Tuning a minibinder against the galactosyltransferase EpsH

EpsH is a beta(1,3)galactosyltransferase from Lactobacillaceae. The site considered here was largely helical, with nonpolar side chains interspersed among polar ones.

The target sequence, possibly one domain of the protein: MIFVTVGSQKFEFSRLLRYINNLIIANIINEPVFAQIGNNIDDGYLFETSQFIDRSKFREKMAQSDIVITHAGTGAIVGALEMDKCVIAVPRQKDFNEHVDNHQFEIANAFQSAGYIEMATSEVELATALDKLKSGVYKKFKSNTSTYILYLESYLNKIVKPR

The starting binder: SLTEADIAAMSYEEQKEYYMRLMKRLKRELKKAKKDGDKEKADKLSKLLPEAKVFQYYNFPELN

Here is the predicted structure of the unmutated complex.
């Protein structure tokens, strides 16, 4: 199953929901989809939607899912990675009036460049990202602060030699 | 050199300051490697920058 979330932001993000719907129509997505759509309207989509879900239902849907498609909120990305899910981030964009800036693009780009997720900014890129997840190898996210700080320093020191 | 336990004993603000110095060093060394034409070092440092950004976004959100 694919779990989709647009986050809890007040800005409309129906673009992601339309991408999902079009990919179902095109038989690129052949598995069940559940979407938490927040304040967005269910415009007759070919998948199950809910505006809001409680923590129990969220855990149930996440447990049933191997793939999470989300907006590029850090909490949403990390939450899915810590549950050992494959993640595609579709960042909200200023040019689509989905956010005041492109901060989500910077977040998604950093996570993709580091090798944790796939980012998609279009319907075609979303289809490509879904295919890449089938054969891709992704890093496991480490949430421990002290471990990460030591890792980054040690690796930086290897590159530049101490001093 | 610092151990994981040494860093874990730091306060949140101390860890944030330590991270900020590490990030400043990373950015400085990347700029220097590009200026010097050291493509191998610049490539390695460029690949480390996204790792540092991911860590910042998760652990120190007030820096974003």

Every structure and outcome below was computed rather than measured. The binder had 64 residues, so all higher residue numbers belong to the target. Its first two helices lay along the target helix bearing Ile149 and Leu156, while its third reached across to Phe111 and Val78. Each design was made from, and compared with, the best so far, called the current lead.

The first design changed glutamate 29 to aspartate and tyrosine 58 to phenylalanine, and predicted affinity was higher. Asp29 still touched Val160. Without its hydroxyl, the ring at 58 left Thr74 and Ser143 for Leu81 and Phe111, keeping Val78 and Phe141. These oily surroundings plausibly suited phenylalanine, though neither mutation was tested alone. Both were carried forward.

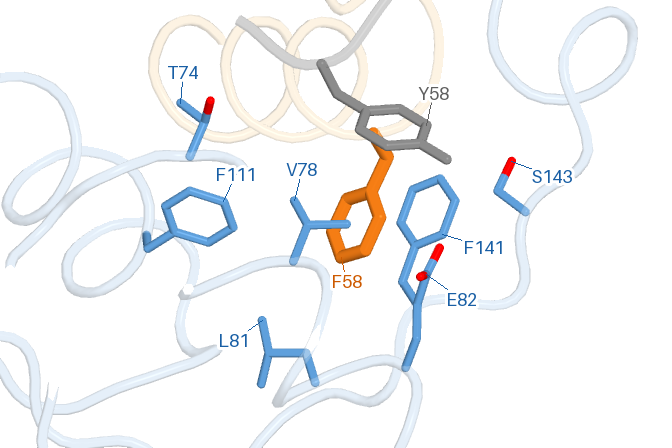
Tyrosine 58 to phenylalanine near Val78, Leu81, Phe111 and Phe141, with the old side chain gray, the new one orange and target residues blue. In every panel, a dashed line is a polar contact in that particular model; the discussion ignores those that don't recur across predictions.

Changing arginine 25 to alanine, lysine 41 to phenylalanine and lysine 53 to leucine weakened predicted binding. Arg25 had hydrogen-bonded to Asn157 and the backbone of Leu156 and Val160, whereas alanine made no lasting contact. That loss probably outweighed the new packing of Phe41 on Val160 and Leu53 on Ala110.

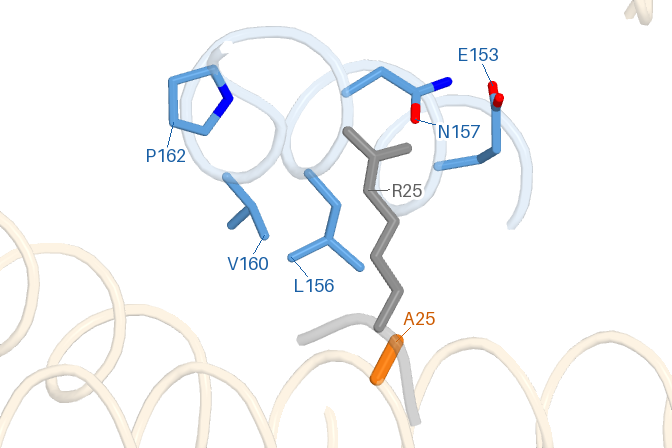
Arginine 25 to alanine near Leu156, Asn157 and Val160.

A design with glutamate 4 to aspartate, isoleucine 7 to leucine and phenylalanine 60 to valine underperformed badly in silico. It yielded no reliable bound structure, leaving the cause open. In the current lead, Glu4 hydrogen-bonded to Thr147, Ile7 fitted against Ser146, Ile149 and Leu150, and Phe60 only grazed the target.

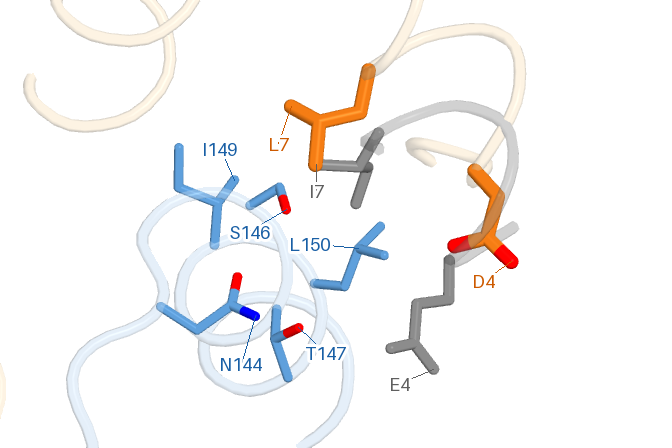
Isoleucine 7 to leucine and glutamate 4 to aspartate near Ser146, Thr147, Ile149 and Leu150.

Proline 50 to serine with tyrosine 57 to phenylalanine was predicted to be severely damaging. Pro50 had rested on Ala110 and Ser113, and Tyr57 on Thr74, Ile107 and Phe111. This variant could not be placed with confidence either, so contacts offered no explanation.

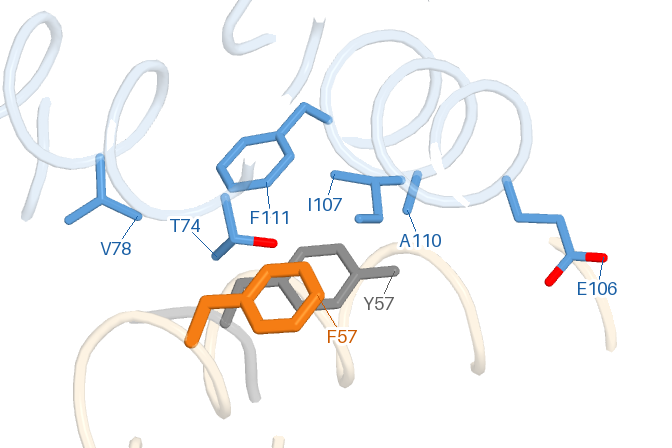
Tyrosine 57 to phenylalanine near Thr74, Ile107 and Phe111.

With alanine 52 to tyrosine and phenylalanine 55 to serine, predicted affinity was lower. Tyr52 traded a backbone hydrogen bond with Tyr148 for a bond to the backbone of Leu152. Phe55 had nestled among Phe141, Thr145, Tyr148 and Ile149, but serine reached only Tyr148, probably leaving that space underfilled.

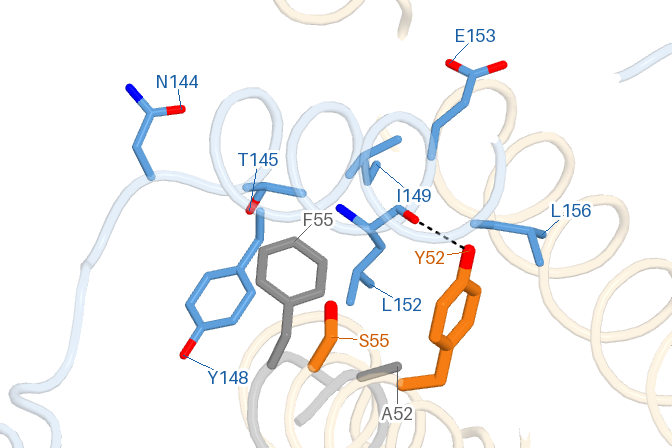
Phenylalanine 55 to serine and alanine 52 to tyrosine near Tyr148, Ile149 and Leu152.

Combining alanine 52 to tryptophan, phenylalanine 55 to methionine and tyrosine 57 to glutamine was predicted to impair binding greatly. No dependable complex emerged. Removing two well-packed rings while adding bulk beside Leu152 may have disrupted the third helix's fit.

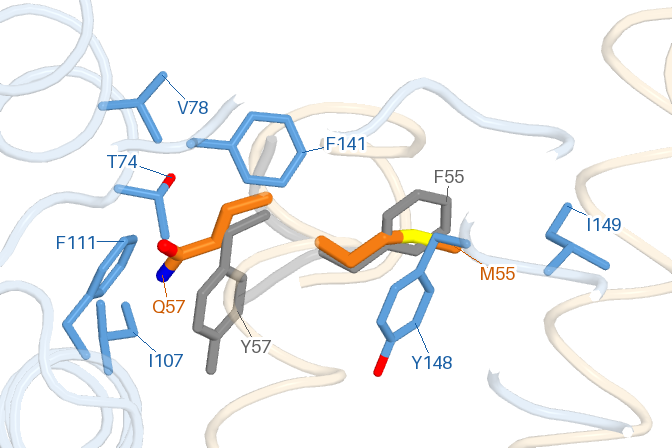
Phenylalanine 55 to methionine and tyrosine 57 to glutamine, overlaid on the earlier design's pose near Ile107, Phe111, Phe141 and Tyr148.

Glutamate 4 to tryptophan, leucine 22 to valine and asparagine 64 to threonine gave far weaker predicted binding. The binder's position was again uncertain. The mutations put at risk Glu4's bond to Thr147, Leu22's packing on Leu152, Glu153 and Leu156, and Asn64's contact with Thr74.

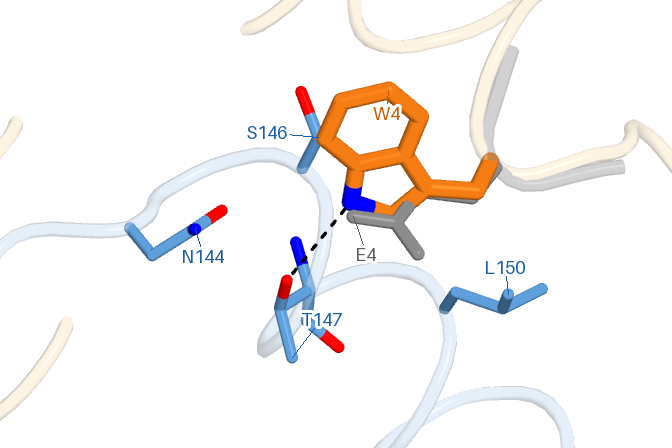
Glutamate 4 to tryptophan near Ser146 and Thr147.

Predicted affinity after glutamate 4 to isoleucine, leucine 45 to isoleucine and tyrosine 57 to alanine was much lower. Ile4 touched Leu150 but could not form the side-chain hydrogen bond to Thr147. Ala57 kept Phe111 while losing Thr74 and Ile107. Ile45 added Leu156 to its Ile159 contact, apparently too little compensation.

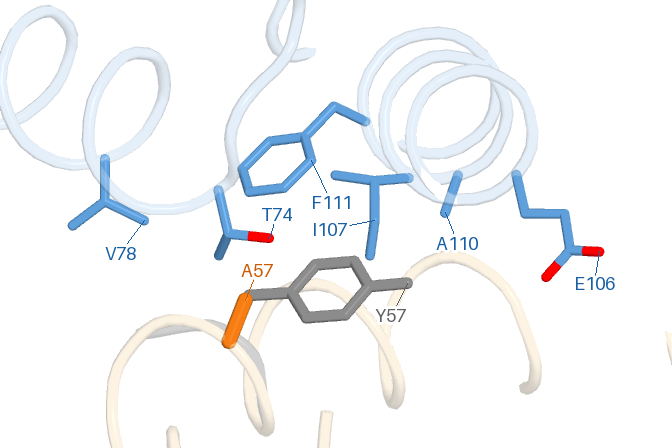
Tyrosine 57 to alanine near Thr74, Ile107 and Phe111.

The design with lysine 53 to leucine and asparagine 59 to threonine outperformed the current lead by a wide margin in silico. Leucine packed against Ala110, which lysine had only brushed, a sensible match for a nonpolar methyl group. Thr59 gave up asparagine's hydrogen bond to Thr145, while the binder's Tyr19 gained Tyr148 and Ile149. The contacts did not fully explain so large a gain. Both mutations were kept, and Leu53's earlier setback now seemed attributable to its companions.

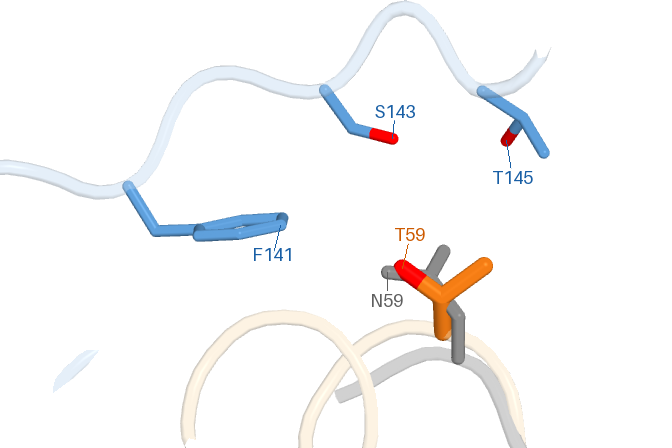
Asparagine 59 to threonine near Phe141 and Thr145.

Leucine 22 to arginine with arginine 25 to phenylalanine was predicted to be damaging. Arg22 retained leucine's neighbors, Leu152 and Glu153, without forming a salt bridge. Phe25 had no stable partner, and the loss of arginine's hydrogen bonds was again a likely cost.

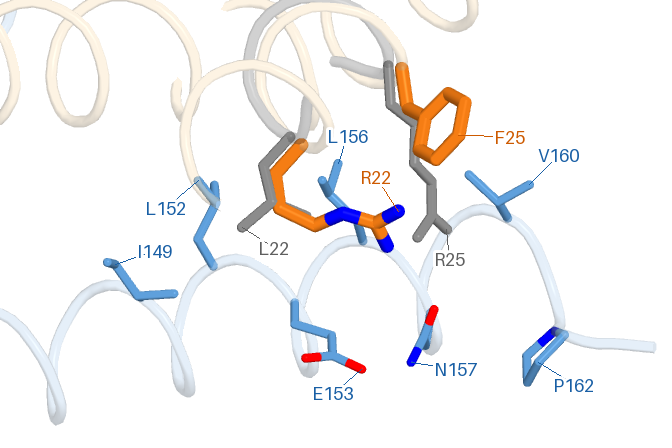
Leucine 22 to arginine and arginine 25 to phenylalanine near Leu152, Glu153, Leu156 and Asn157.

For leucine 22 to asparagine, lysine 41 to leucine and phenylalanine 55 to tyrosine, predicted binding was weaker. Tyr55 gained hydrogen bonds to the backbone of Asn144 and Thr145 but lost Ile149, and Leu41 lost Val160. Asn22 put a polar amide against Leu152. The new bonds may not have repaid the poorer nonpolar packing.

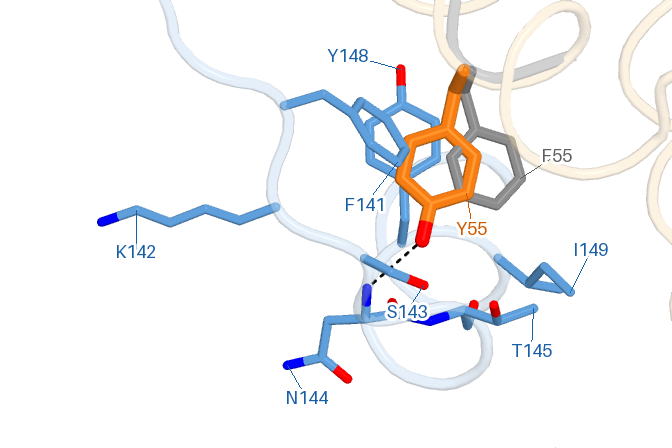
Phenylalanine 55 to tyrosine near Asn144, Thr145 and Ile149.

Tyrosine 19 to phenylalanine, leucine 48 to alanine and tyrosine 57 to phenylalanine were together predicted to improve binding. Phe19 kept Ile149 and Leu152 but left Tyr148, and Phe57 kept all of tyrosine's partners. Ala48 withdrew from Leu152 and Leu156 while staying on Tyr155. Its smaller size may have let the helices settle, as the binder's Leu22 regained Leu156 and Lys44 formed a backbone hydrogen bond with Tyr155. This became the current lead, and its Phe57 cast suspicion on Ser50 in the earlier pairing.

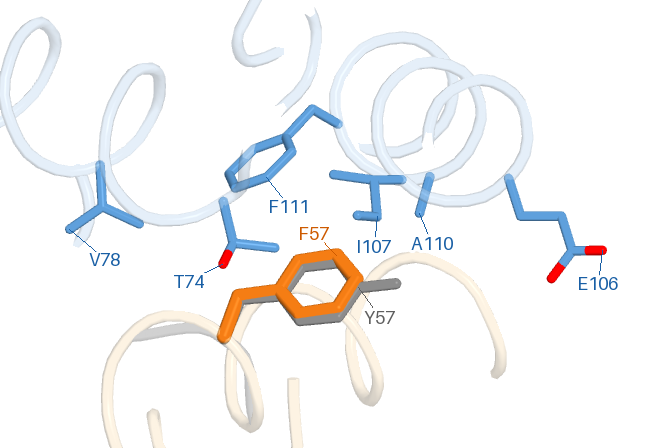
Tyrosine 57 to phenylalanine beside Thr74, Ile107 and Phe111.

Alanine 8 to lysine and lysine 41 to proline were predicted to be tolerated, with essentially no change. Position 8 still only skimmed Ser146, and proline loosened the contact with Ile159. Both positions seemed peripheral, and neither mutation was kept.

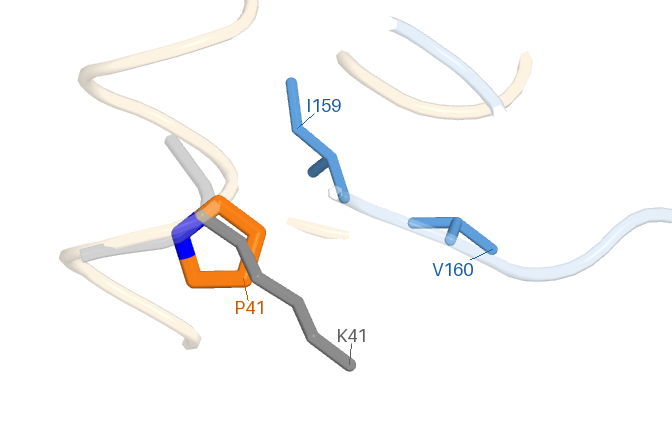
Lysine 41 to proline near Ile159 and Val160.

Isoleucine 7 to valine, phenylalanine 19 to leucine and leucine 26 to valine lowered predicted affinity sharply. Both valines kept their predecessors' partners, but Leu19 lost Ile149 and hardly reached Leu152. The binder's Phe55 also lost Ile149. Shrinking three side chains at once probably loosened the packing along this target helix.

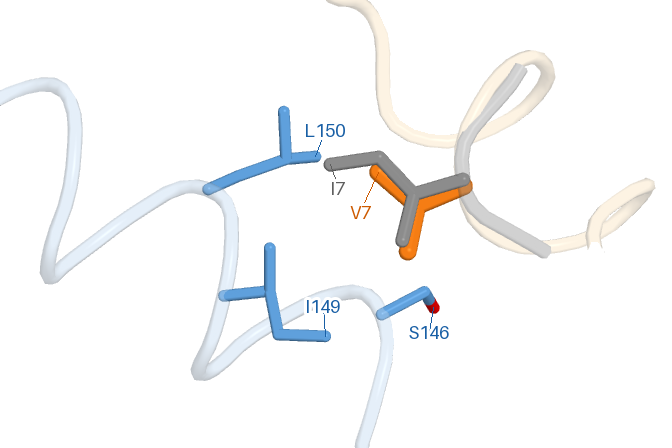
Isoleucine 7 to valine near Ser146, Ile149 and Leu150.

A design carrying tyrosine 18 to lysine, phenylalanine 57 to histidine and threonine 59 to serine fell far short of the current lead in silico. Lys18 replaced a hydrogen bond to Glu153 with a salt bridge. However, the more polar His57 lost Ile107, and Ser59 slipped back from Thr145, suggesting that a charge pair could not make up for lost packing.

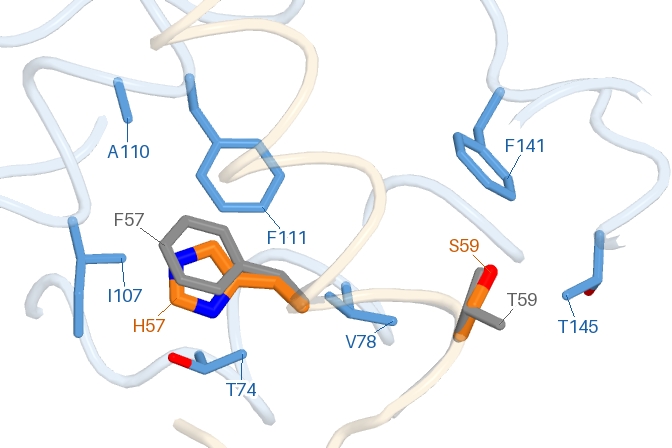
Phenylalanine 57 to histidine and threonine 59 to serine near Ile107, Phe111 and Thr145.

Glutamate 51 to aspartate with leucine 53 to valine was predicted to impair binding. The shorter side chains preserved the salt bridge to Lys139 and the contact with Ala110, respectively. The binder's Leu22 lost Leu156, but otherwise the contacts gave little explanation.

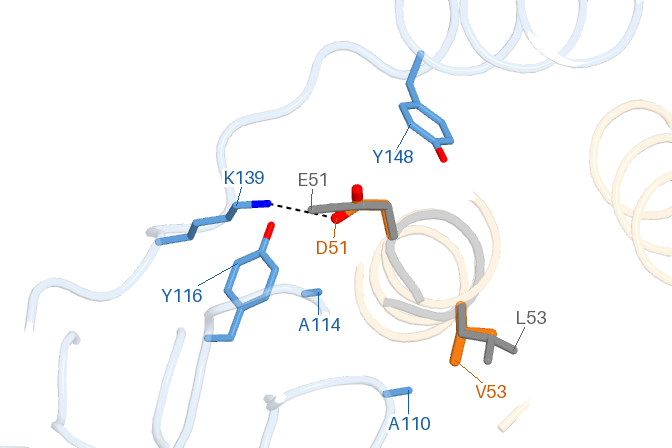
Glutamate 51 to aspartate and leucine 53 to valine near Lys139 and Ala110.

With alanine 8 to serine, phenylalanine 57 to valine and phenylalanine 58 to serine, predicted binding was much weaker. Val57 lost Ile107, and Ser58 kept only Phe141, giving up Val78, Leu81, Glu82 and Phe111. A new hydrogen bond from Ser8 to Ser146 apparently could not offset uncovering so much hydrophobic surface.

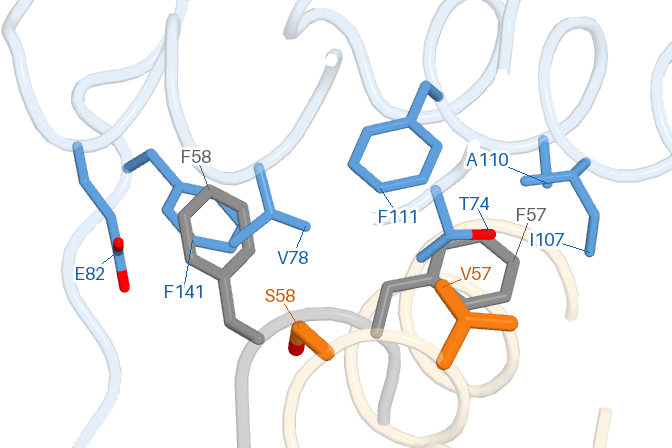
Phenylalanine 58 to serine and phenylalanine 57 to valine near Val78, Ile107, Phe111 and Phe141.

Leucine 26 to histidine and glutamate 51 to glutamine left predicted affinity about the same. His26 still lay against Leu156. Neutral Gln51 exchanged the Lys139 salt bridge for a hydrogen bond to Tyr116 and packing on Tyr116 and Tyr148, seemingly an even trade. The current lead stayed.

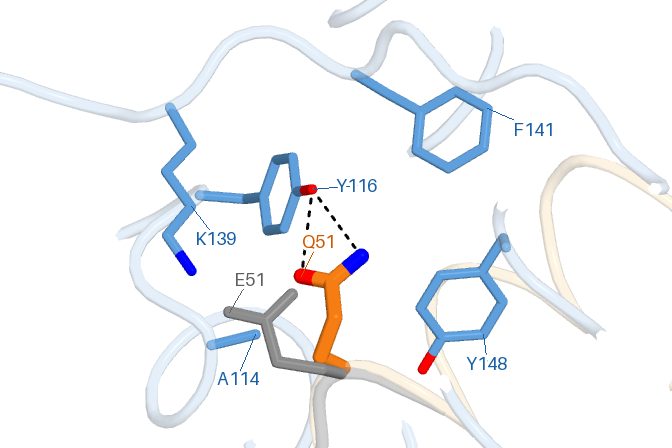
Glutamate 51 to glutamine near Tyr116, Lys139 and Tyr148.

Glutamate 4 to tyrosine with arginine 25 to tryptophan was predicted to be highly damaging. Tyr4 covered Ser146 and Thr147, and Trp25 covered Leu156, Asn157 and Val160, but neither kept its predecessor's hydrogen bonds. Bulk appeared a poor substitute for those polar contacts.

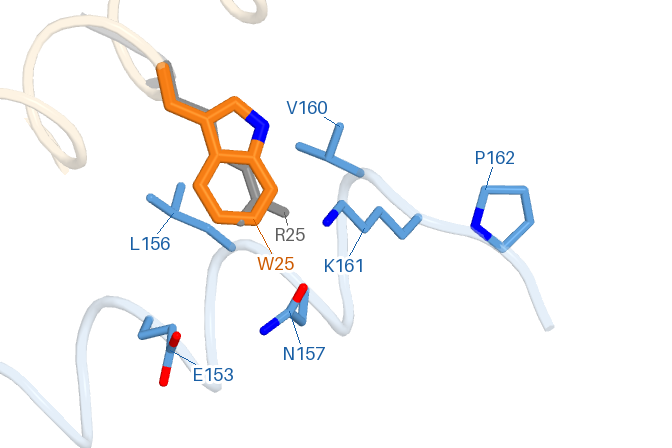
Arginine 25 to tryptophan near Leu156, Asn157 and Val160.

The best design overall carried Phe19, Asp29, Ala48, Leu53, Phe57, Phe58 and Thr59. Its interface was modelled with confidence, and its predicted binding was far stronger than the starting binder's.

Its sequence: SLTEADIAAMSYEEQKEYFMRLMKRLKRDLKKAKKDGDKEKADKLSKALPEALVFQFFTFPELN

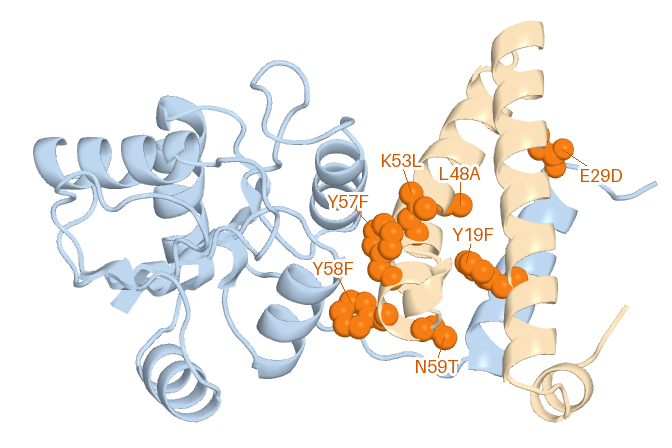
The final complex, with the target pale blue, the binder pale orange and side chains that differ from the start as orange spheres.

For this target, the predictions favored a hydrophobic center held between polar anchors, although mutations always came in groups, so individual preferences remain inferences. On the binder's third helix, they favored phenylalanine at 55 against Tyr148 and Ile149, at 57 against Ile107 and Phe111, and at 58 against Val78 and Leu81. Pro50 and Leu53 suited Ala110, alongside small residues at 48 and 52 and threonine at 59. Ile7, Phe19 and Leu22 covered the target helix around Ile149 and Leu152. The favored anchors were Glu4, bonding to Thr147, and Arg25, bonding around Asn157; every design replacing either underperformed in silico. Positions 8, 26, 41 and 51 allowed some variation. The predictions argued against shrinking the central rings, trading snug packing for extra polar bonds, or replacing the anchors with hydrophobic side chains.